A tryptophan sits on a helix at this site on a serine protease from Kyrpidia, near other helical side chains and a proline-rich loop. The binder is a nanobody. Every structure here, and every rise or fall in binding, is a computed estimate rather than a measurement.

Target sequence (possibly one domain of the protein): MRCWADIRGDIVVFTLEETSSGQVQPRPPVSPEVSRAMPGRSGVLIHAVGGVGLNQIGGCIDVLNIHAYVKQIDVPRLAYVATDVRQLTAFMRVAKAWGLHGRASYFNHMADALEHLGGSSVRAVMTA

Starting nanobody: QVQLQESGGGLEQAGDSLRLSCAASGLTDSDTVDGWFRQAPGKEREFVAYISRRDGSTYYTNSVKGRFTISRDNAKNTVYLQMNSLKPEDTAVYYCARWNPFEYLLYGYESIYWGQGTQVTVSS

Predicted structure:
């Protein structure tokens, strides 16, 4: 498993990628430059690529630490992206377990998730 | 330097209860998370539970939710894992762990302080 983060506008984007058979040493998920830019962001996007396993989504340390981070900073919006519906279902279970389901949304495509989170600017979709 | 030592492992029968303890020494701050991981023979180390110092919130992997409880005694700098309704599938070496989520994001697994592990064996 490999994890890294990028900043996209006001959104922190975490990417999870399955690597071959576990022979690769762990890399730091976040560069020092990105780490300094993370405070004050209003949304988080979590993207699973490369056939990330359902058990890894449910229990791997990267998923744990990302969700601890999300819970700690109390961001208003969270989005998950994966092409496999089973991966999205696993993320939904994790979000429920963390009490984050009420602010979470689930997408098959990155562009839809970024639009939902307002990656370029705040977009009013509905009024009270 | 942070040092962690587990205790309380042993041989139990299915349905029994067991309490693990993790005595910690070294610096502790409000940004750290304490947790338990386990590793069954031939399997990857997997997360079990954590407790946050910031707000006392807890999180459990699905296979133990409702059966295991993590707690902390701040005065003793000790973290506990109460394991009820034990199953043979819970057989593993249990590791306590301490980390800062931001340091983990920068440095990965090398930023986690691990205990040496304690064996839990559950027979049917």

Numbering is sequential along each chain, with no antibody scheme, making that tryptophan the target's W98. Replacements are always in the binder. Each candidate is built on, and compared with, the reference: the best design so far.

## Candidate 1

Q: Is the predicted effect of Y50→W + L105→I on affinity positive, negative or null?

A: Negative. In CDR2, W50 keeps the tyrosine's contacts with target L64 and W98 and adds N65 and A68. In CDR3, I105 still touches target F14 and Y69 and reaches M38, but leaves P29 and V30, trading a backbone hydrogen bond with V30 for one with R27. That looser hold on V30 may be the cost, though either replacement could be responsible.

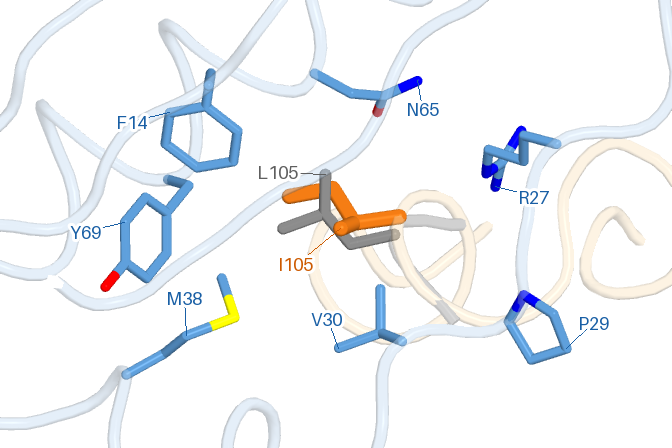
L105→I near target F14, P29, V30 and Y69, with the old side chain gray, the new one orange and target residues blue. Only one of the repeated predictions is pictured each time, with dashes for its possible hydrogen bonds; the discussion ignores those that don't recur across predictions.

## Candidate 2

Q: Is R53→L + I112→V predicted to give the better binder?

A: Yes, and both are carried forward. Position 53 in CDR2 has no steady target contact before or after, and CDR3's 112 gives up a faint touch on target I61. The gains lie elsewhere: binder Y59 and K65 reach target N55, and binder L106 meets target M38. Any benefit looks indirect.

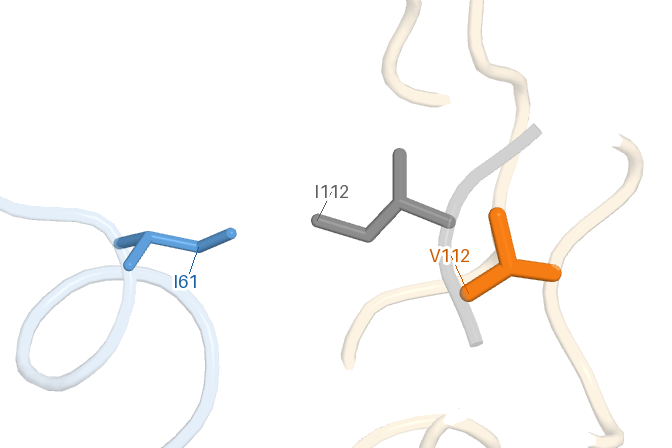
I112→V beside target I61.

## Candidate 3

Q: I need a binder at least as good as the reference. Does F102→I clear that bar?

A: No, it is predicted to fall short. The CDR3 phenylalanine lies against target Y69 and Q72, whereas isoleucine keeps only Y69, and the pose shifts. A flat ring probably spans this stretch of helix better than a short, branched chain.

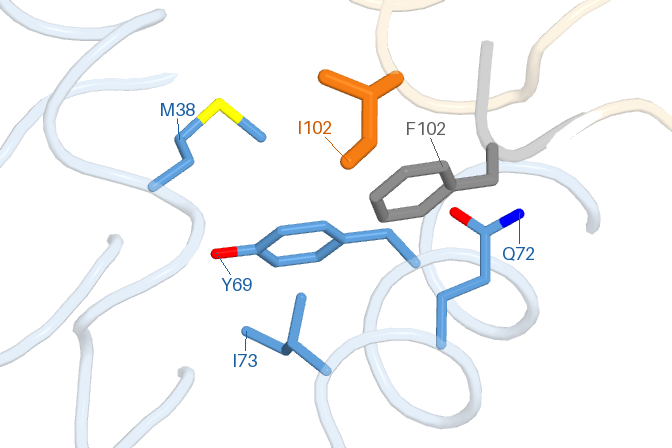
F102→I with target M38, Y69, Q72 and I73.

## Candidate 4

Q: Does D31→N affect how the binder holds the target?

A: It seems to: predicted binding weakens sharply. The CDR1 aspartate has no steady target contact, while asparagine touches and hydrogen-bonds to target Q72. The binder also shifts, and its V33 and R54 leave target L64 and W98, respectively, as other residues move in. The contacts do not readily explain so large a drop.

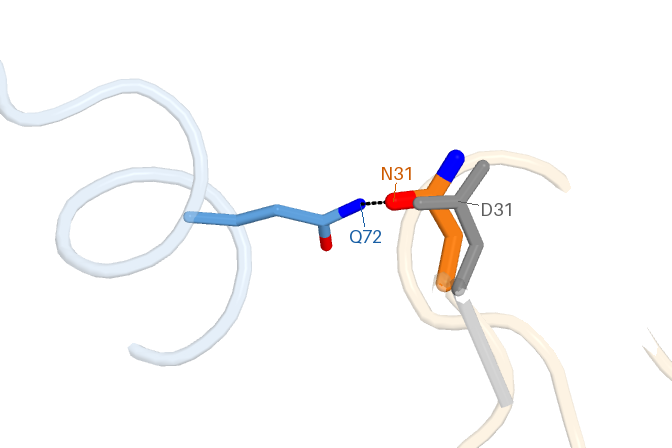
D31→N near target Q72, with the old binder laid onto the new pose.

## Candidate 5

Q: Which way does Y59→T + Y104→S move predicted affinity?

A: Strongly upward, and this becomes the reference. In CDR2, Y59 lies against target N55, G59 and C60, whereas T59 sits on A97 and W98. In CDR3, S104 hydrogen-bonds to target N65, which the tyrosine only leaned on. The pose shifts, bringing framework F37 and F47 onto target L64. Smaller side chains may let this hydrophobic face settle in, but the credit cannot be divided.

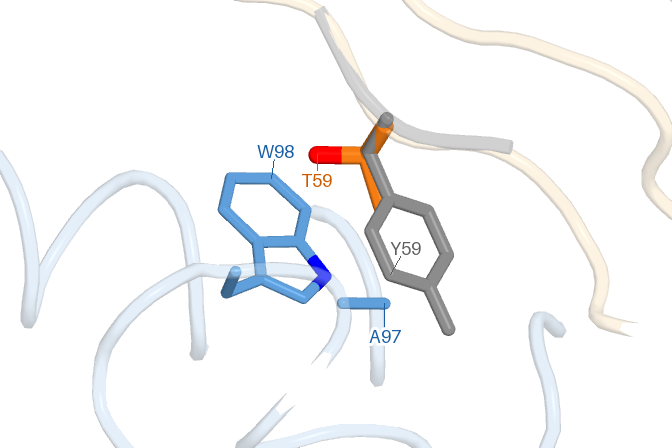
Y59→T with target A97 and W98, with the old binder laid onto the new pose.

## Candidate 6

Q: Does Y50→T + Y109→G come out ahead in the prediction?

A: No, far behind. T50 only grazes target W98, where tyrosine rested against it. In CDR3, G109 loses the ring's contacts with target I61 and D62 and just brushes R27. Binder L105 gains side-chain contacts but loses its backbone bond to target V30. Removing both rings plausibly leaves too much surface uncovered.

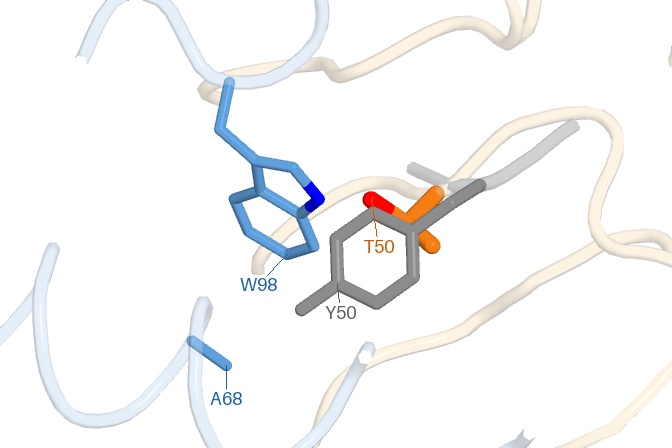
Y50→T with target A68 and W98.

## Candidate 7

Q: Does L105→F + Y109→A at least match the reference?

A: No, it is predicted to be weaker. F105 keeps the backbone bond to target V30 and spreads onto F14, I66 and Y69. But A109 has no steady contact, giving up target I61 and D62, and binder L106 leaves V30. The added packing may not repay those losses, or the phenylalanine may itself fit poorly.

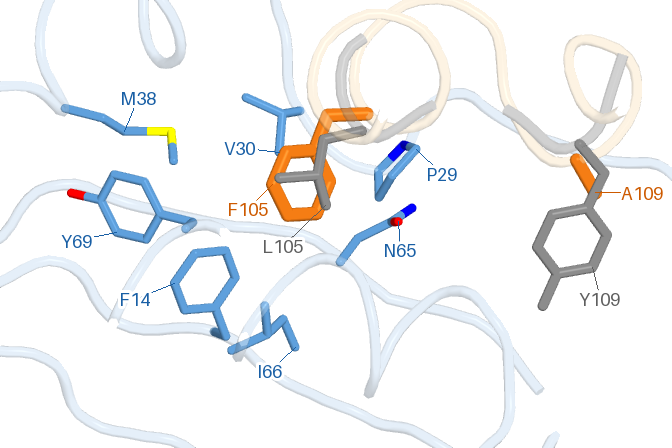
L105→F + Y109→A with target F14, P29, V30, N65, I66 and Y69.

## Candidate 8

Q: Does V112→I make a difference to binding?

A: Apparently so: modelled binding weakens. The restored isoleucine sits against target I61, which valine only skims, but binder W99 loses target L64 and binder F102 loses target Q72. The extra carbon may nudge CDR3 out of place. This supports valine at 112, at least in the current design.

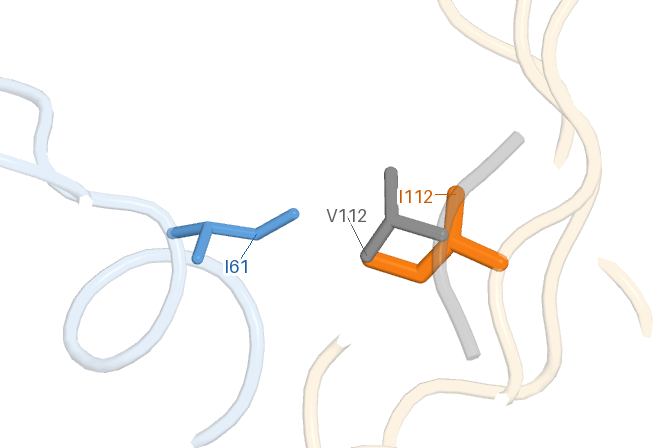
V112→I beside target I61.

## Candidate 9

Q: Is the computed effect of T58→W + W99→H positive, negative or null?

A: Strongly negative, with no reliable binding arrangement to inspect. In the reference, CDR2's T58 hardly reaches target A97, while CDR3's W99 covers I61 and L64 and hydrogen-bonds to N65. A smaller, more polar histidine would struggle to do both jobs, although new bulk at 58 could also be at fault.

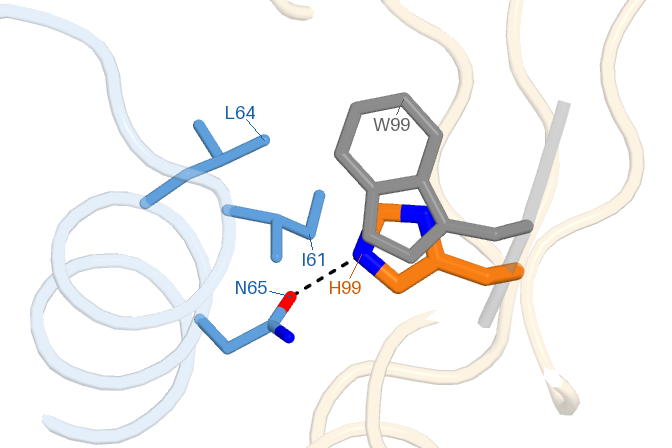
W99→H with target I61, L64 and N65.

## Candidate 10

Q: Is the G108→R variant expected to bind better?

A: No, much worse. The CDR3 glycine only brushes target P28. Arginine lies along target R27, P28 and P29, hydrogen-bonds to the R27 backbone and forms a salt bridge with D62. These attractive contacts do not explain the result; perhaps the binder's loop needs glycine's backbone freedom.

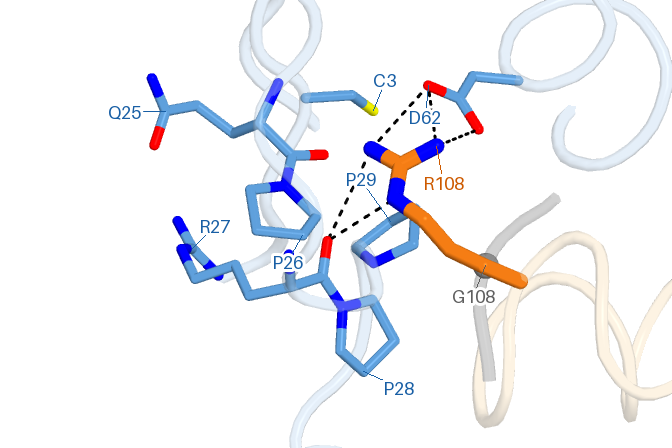
G108→R with target R27, P28, P29 and D62.

## Candidate 11

Q: Does T59→V reach the bar set by the reference?

A: Yes, it is predicted to surpass it, and becomes the new reference. Both residues sit on target A97 and W98. Valine has nearly threonine's shape, with a methyl in place of the hydroxyl, which likely suits this nonpolar patch. Binder V112 also settles against target I61.

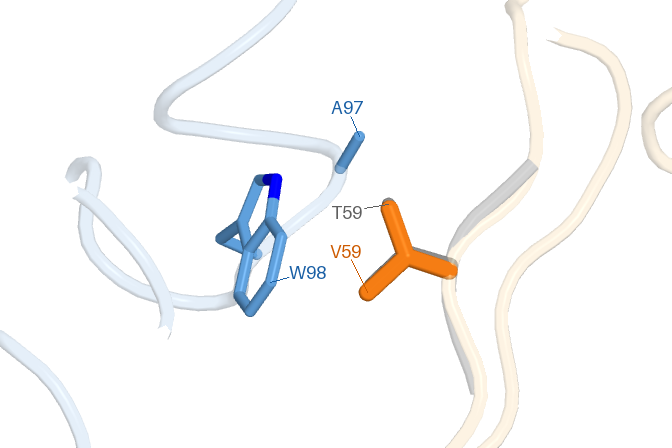
T59→V with target A97 and W98.

## Candidate 12

Q: Does L105→Y change binding?

A: It seems to: predicted binding drops steeply, and the model cannot place the binder with confidence. Leucine nestles against target P29, V30 and N65 while its backbone pairs with that of V30. A longer, rigid ring tipped with a hydroxyl may not fit there.

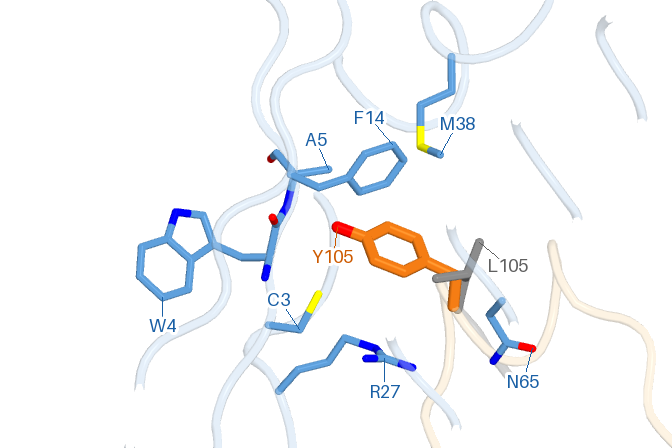
L105→Y with target F14, R27, M38 and N65.

## Candidate 13

Q: What does P101→K + Y107→S do to predicted affinity?

A: It lowers it greatly, leaving no dependable pose. Both positions are in CDR3: P101 rests on target N65 and A68, and Y107 has only a glancing contact with P28. Exchanging a rigid proline for a flexible, charged lysine could unsettle the loop, but neither replacement is tested alone.

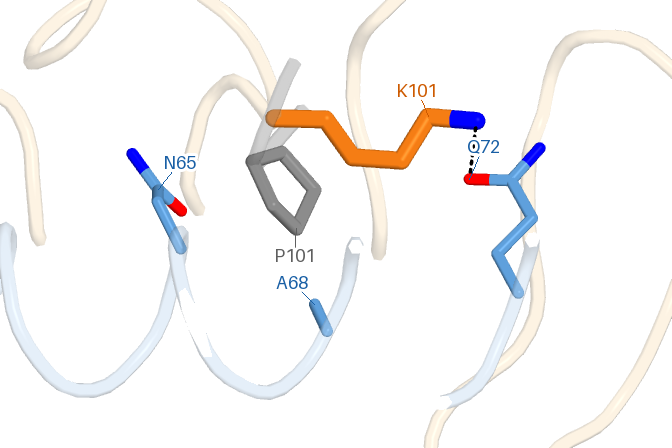
P101→K with target N65, A68 and Q72.

## Candidate 14

Q: Does the prediction prefer S104→N to the reference?

A: No, it rates it far worse. Asparagine keeps serine's hydrogen bond to target N65 and also presses against that residue. Next door, binder L105 loses its backbone bond to target V30, and binder R45 and F102 lose target N55 and A68, respectively. Serine seems to reach N65 without displacing its neighbors.

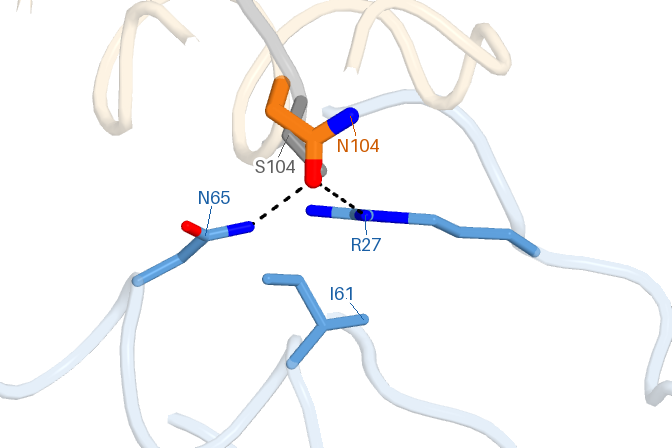
S104→N with target R27, I61 and N65.

## Candidate 15

Q: Is V59→F + L106→F at least as good as the reference?

A: No, it is predicted to fall far short. F59 leaves target A97 and W98 for N55, G59 and C60, where tyrosine once lay. In CDR3, F106 extends from target V30 to S35, M38 and Y69. The pose shifts, and framework F37, R45 and F47 lose target contacts. A ring at 59 may prevent the favored seating, though 106 could contribute.

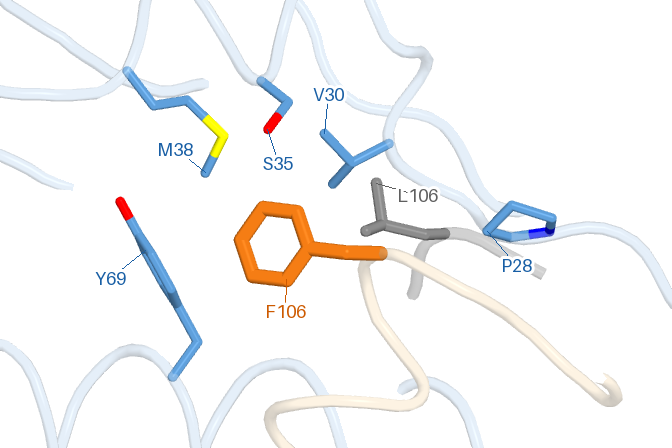
L106→F with target V30, S35, M38 and Y69.

## Candidate 16

Q: Does Y50→V alter the binder's grip?

A: It appears to: computed binding is much weaker. Valine still touches target W98, but framework R45 loses its hydrogen bond to target N55, and framework W114 leaves target I61. Tyrosine's ring may prop the binder in position in a way valine cannot.

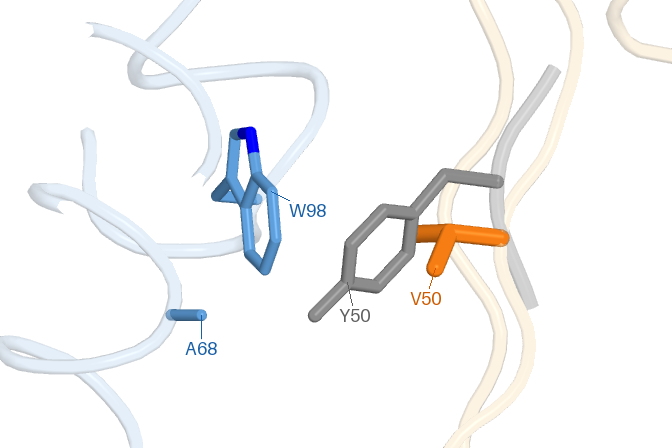
Y50→V with target A68 and W98.

## The best design

Candidate 11 is best overall, carrying R53→L + Y59→V + Y104→S + I112→V. It is predicted to bind far better than the start, with a confidently modelled interface.

Final sequence: QVQLQESGGGLEQAGDSLRLSCAASGLTDSDTVDGWFRQAPGKEREFVAYISLRDGSTVYTNSVKGRFTISRDNAKNTVYLQMNSLKPEDTAVYYCARWNPFESLLYGYESVYWGQGTQVTVSS

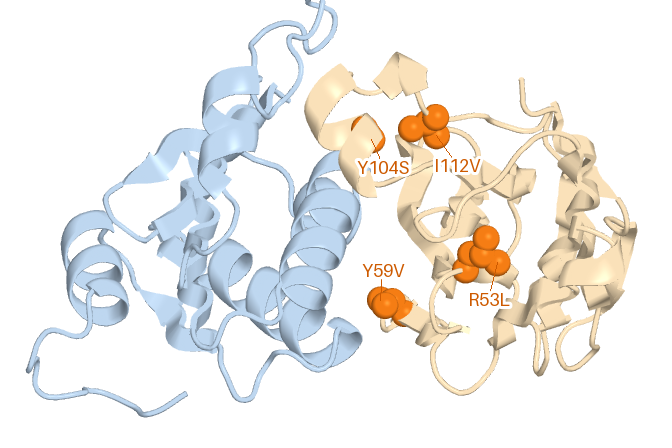
The final complex, with the target pale blue, the binder pale orange and side chains that differ from the start as orange spheres.

## What this target wants

The predictions favor hydrophobic cover for target I61 and L64, supplied by binder F37, F47, W99, V112 and W114. At target A97 and W98, they favor a small nonpolar valine at binder 59, with tyrosine at 50 also meeting W98.

Target N65 takes hydrogen bonds from binder W99 and a compact S104. Binder P101 and an aromatic F102 follow the helix toward target A68, Y69 and Q72. Leucines at binder 105 and 106 meet target V30, with L105 pairing backbone to backbone.

As single replacements, the predictions disfavor asparagine at binder 31 or 104, valine at 50, isoleucine at 102 or 112, tyrosine at 105 and arginine at 108. Evidence against changing binder W99, P101 or Y109, or placing rings at 59 or 106, comes only from paired replacements. Throughout, extra contacts at one position often come with weaker predicted binding, so the models favor side chains that preserve the fit of the whole interface.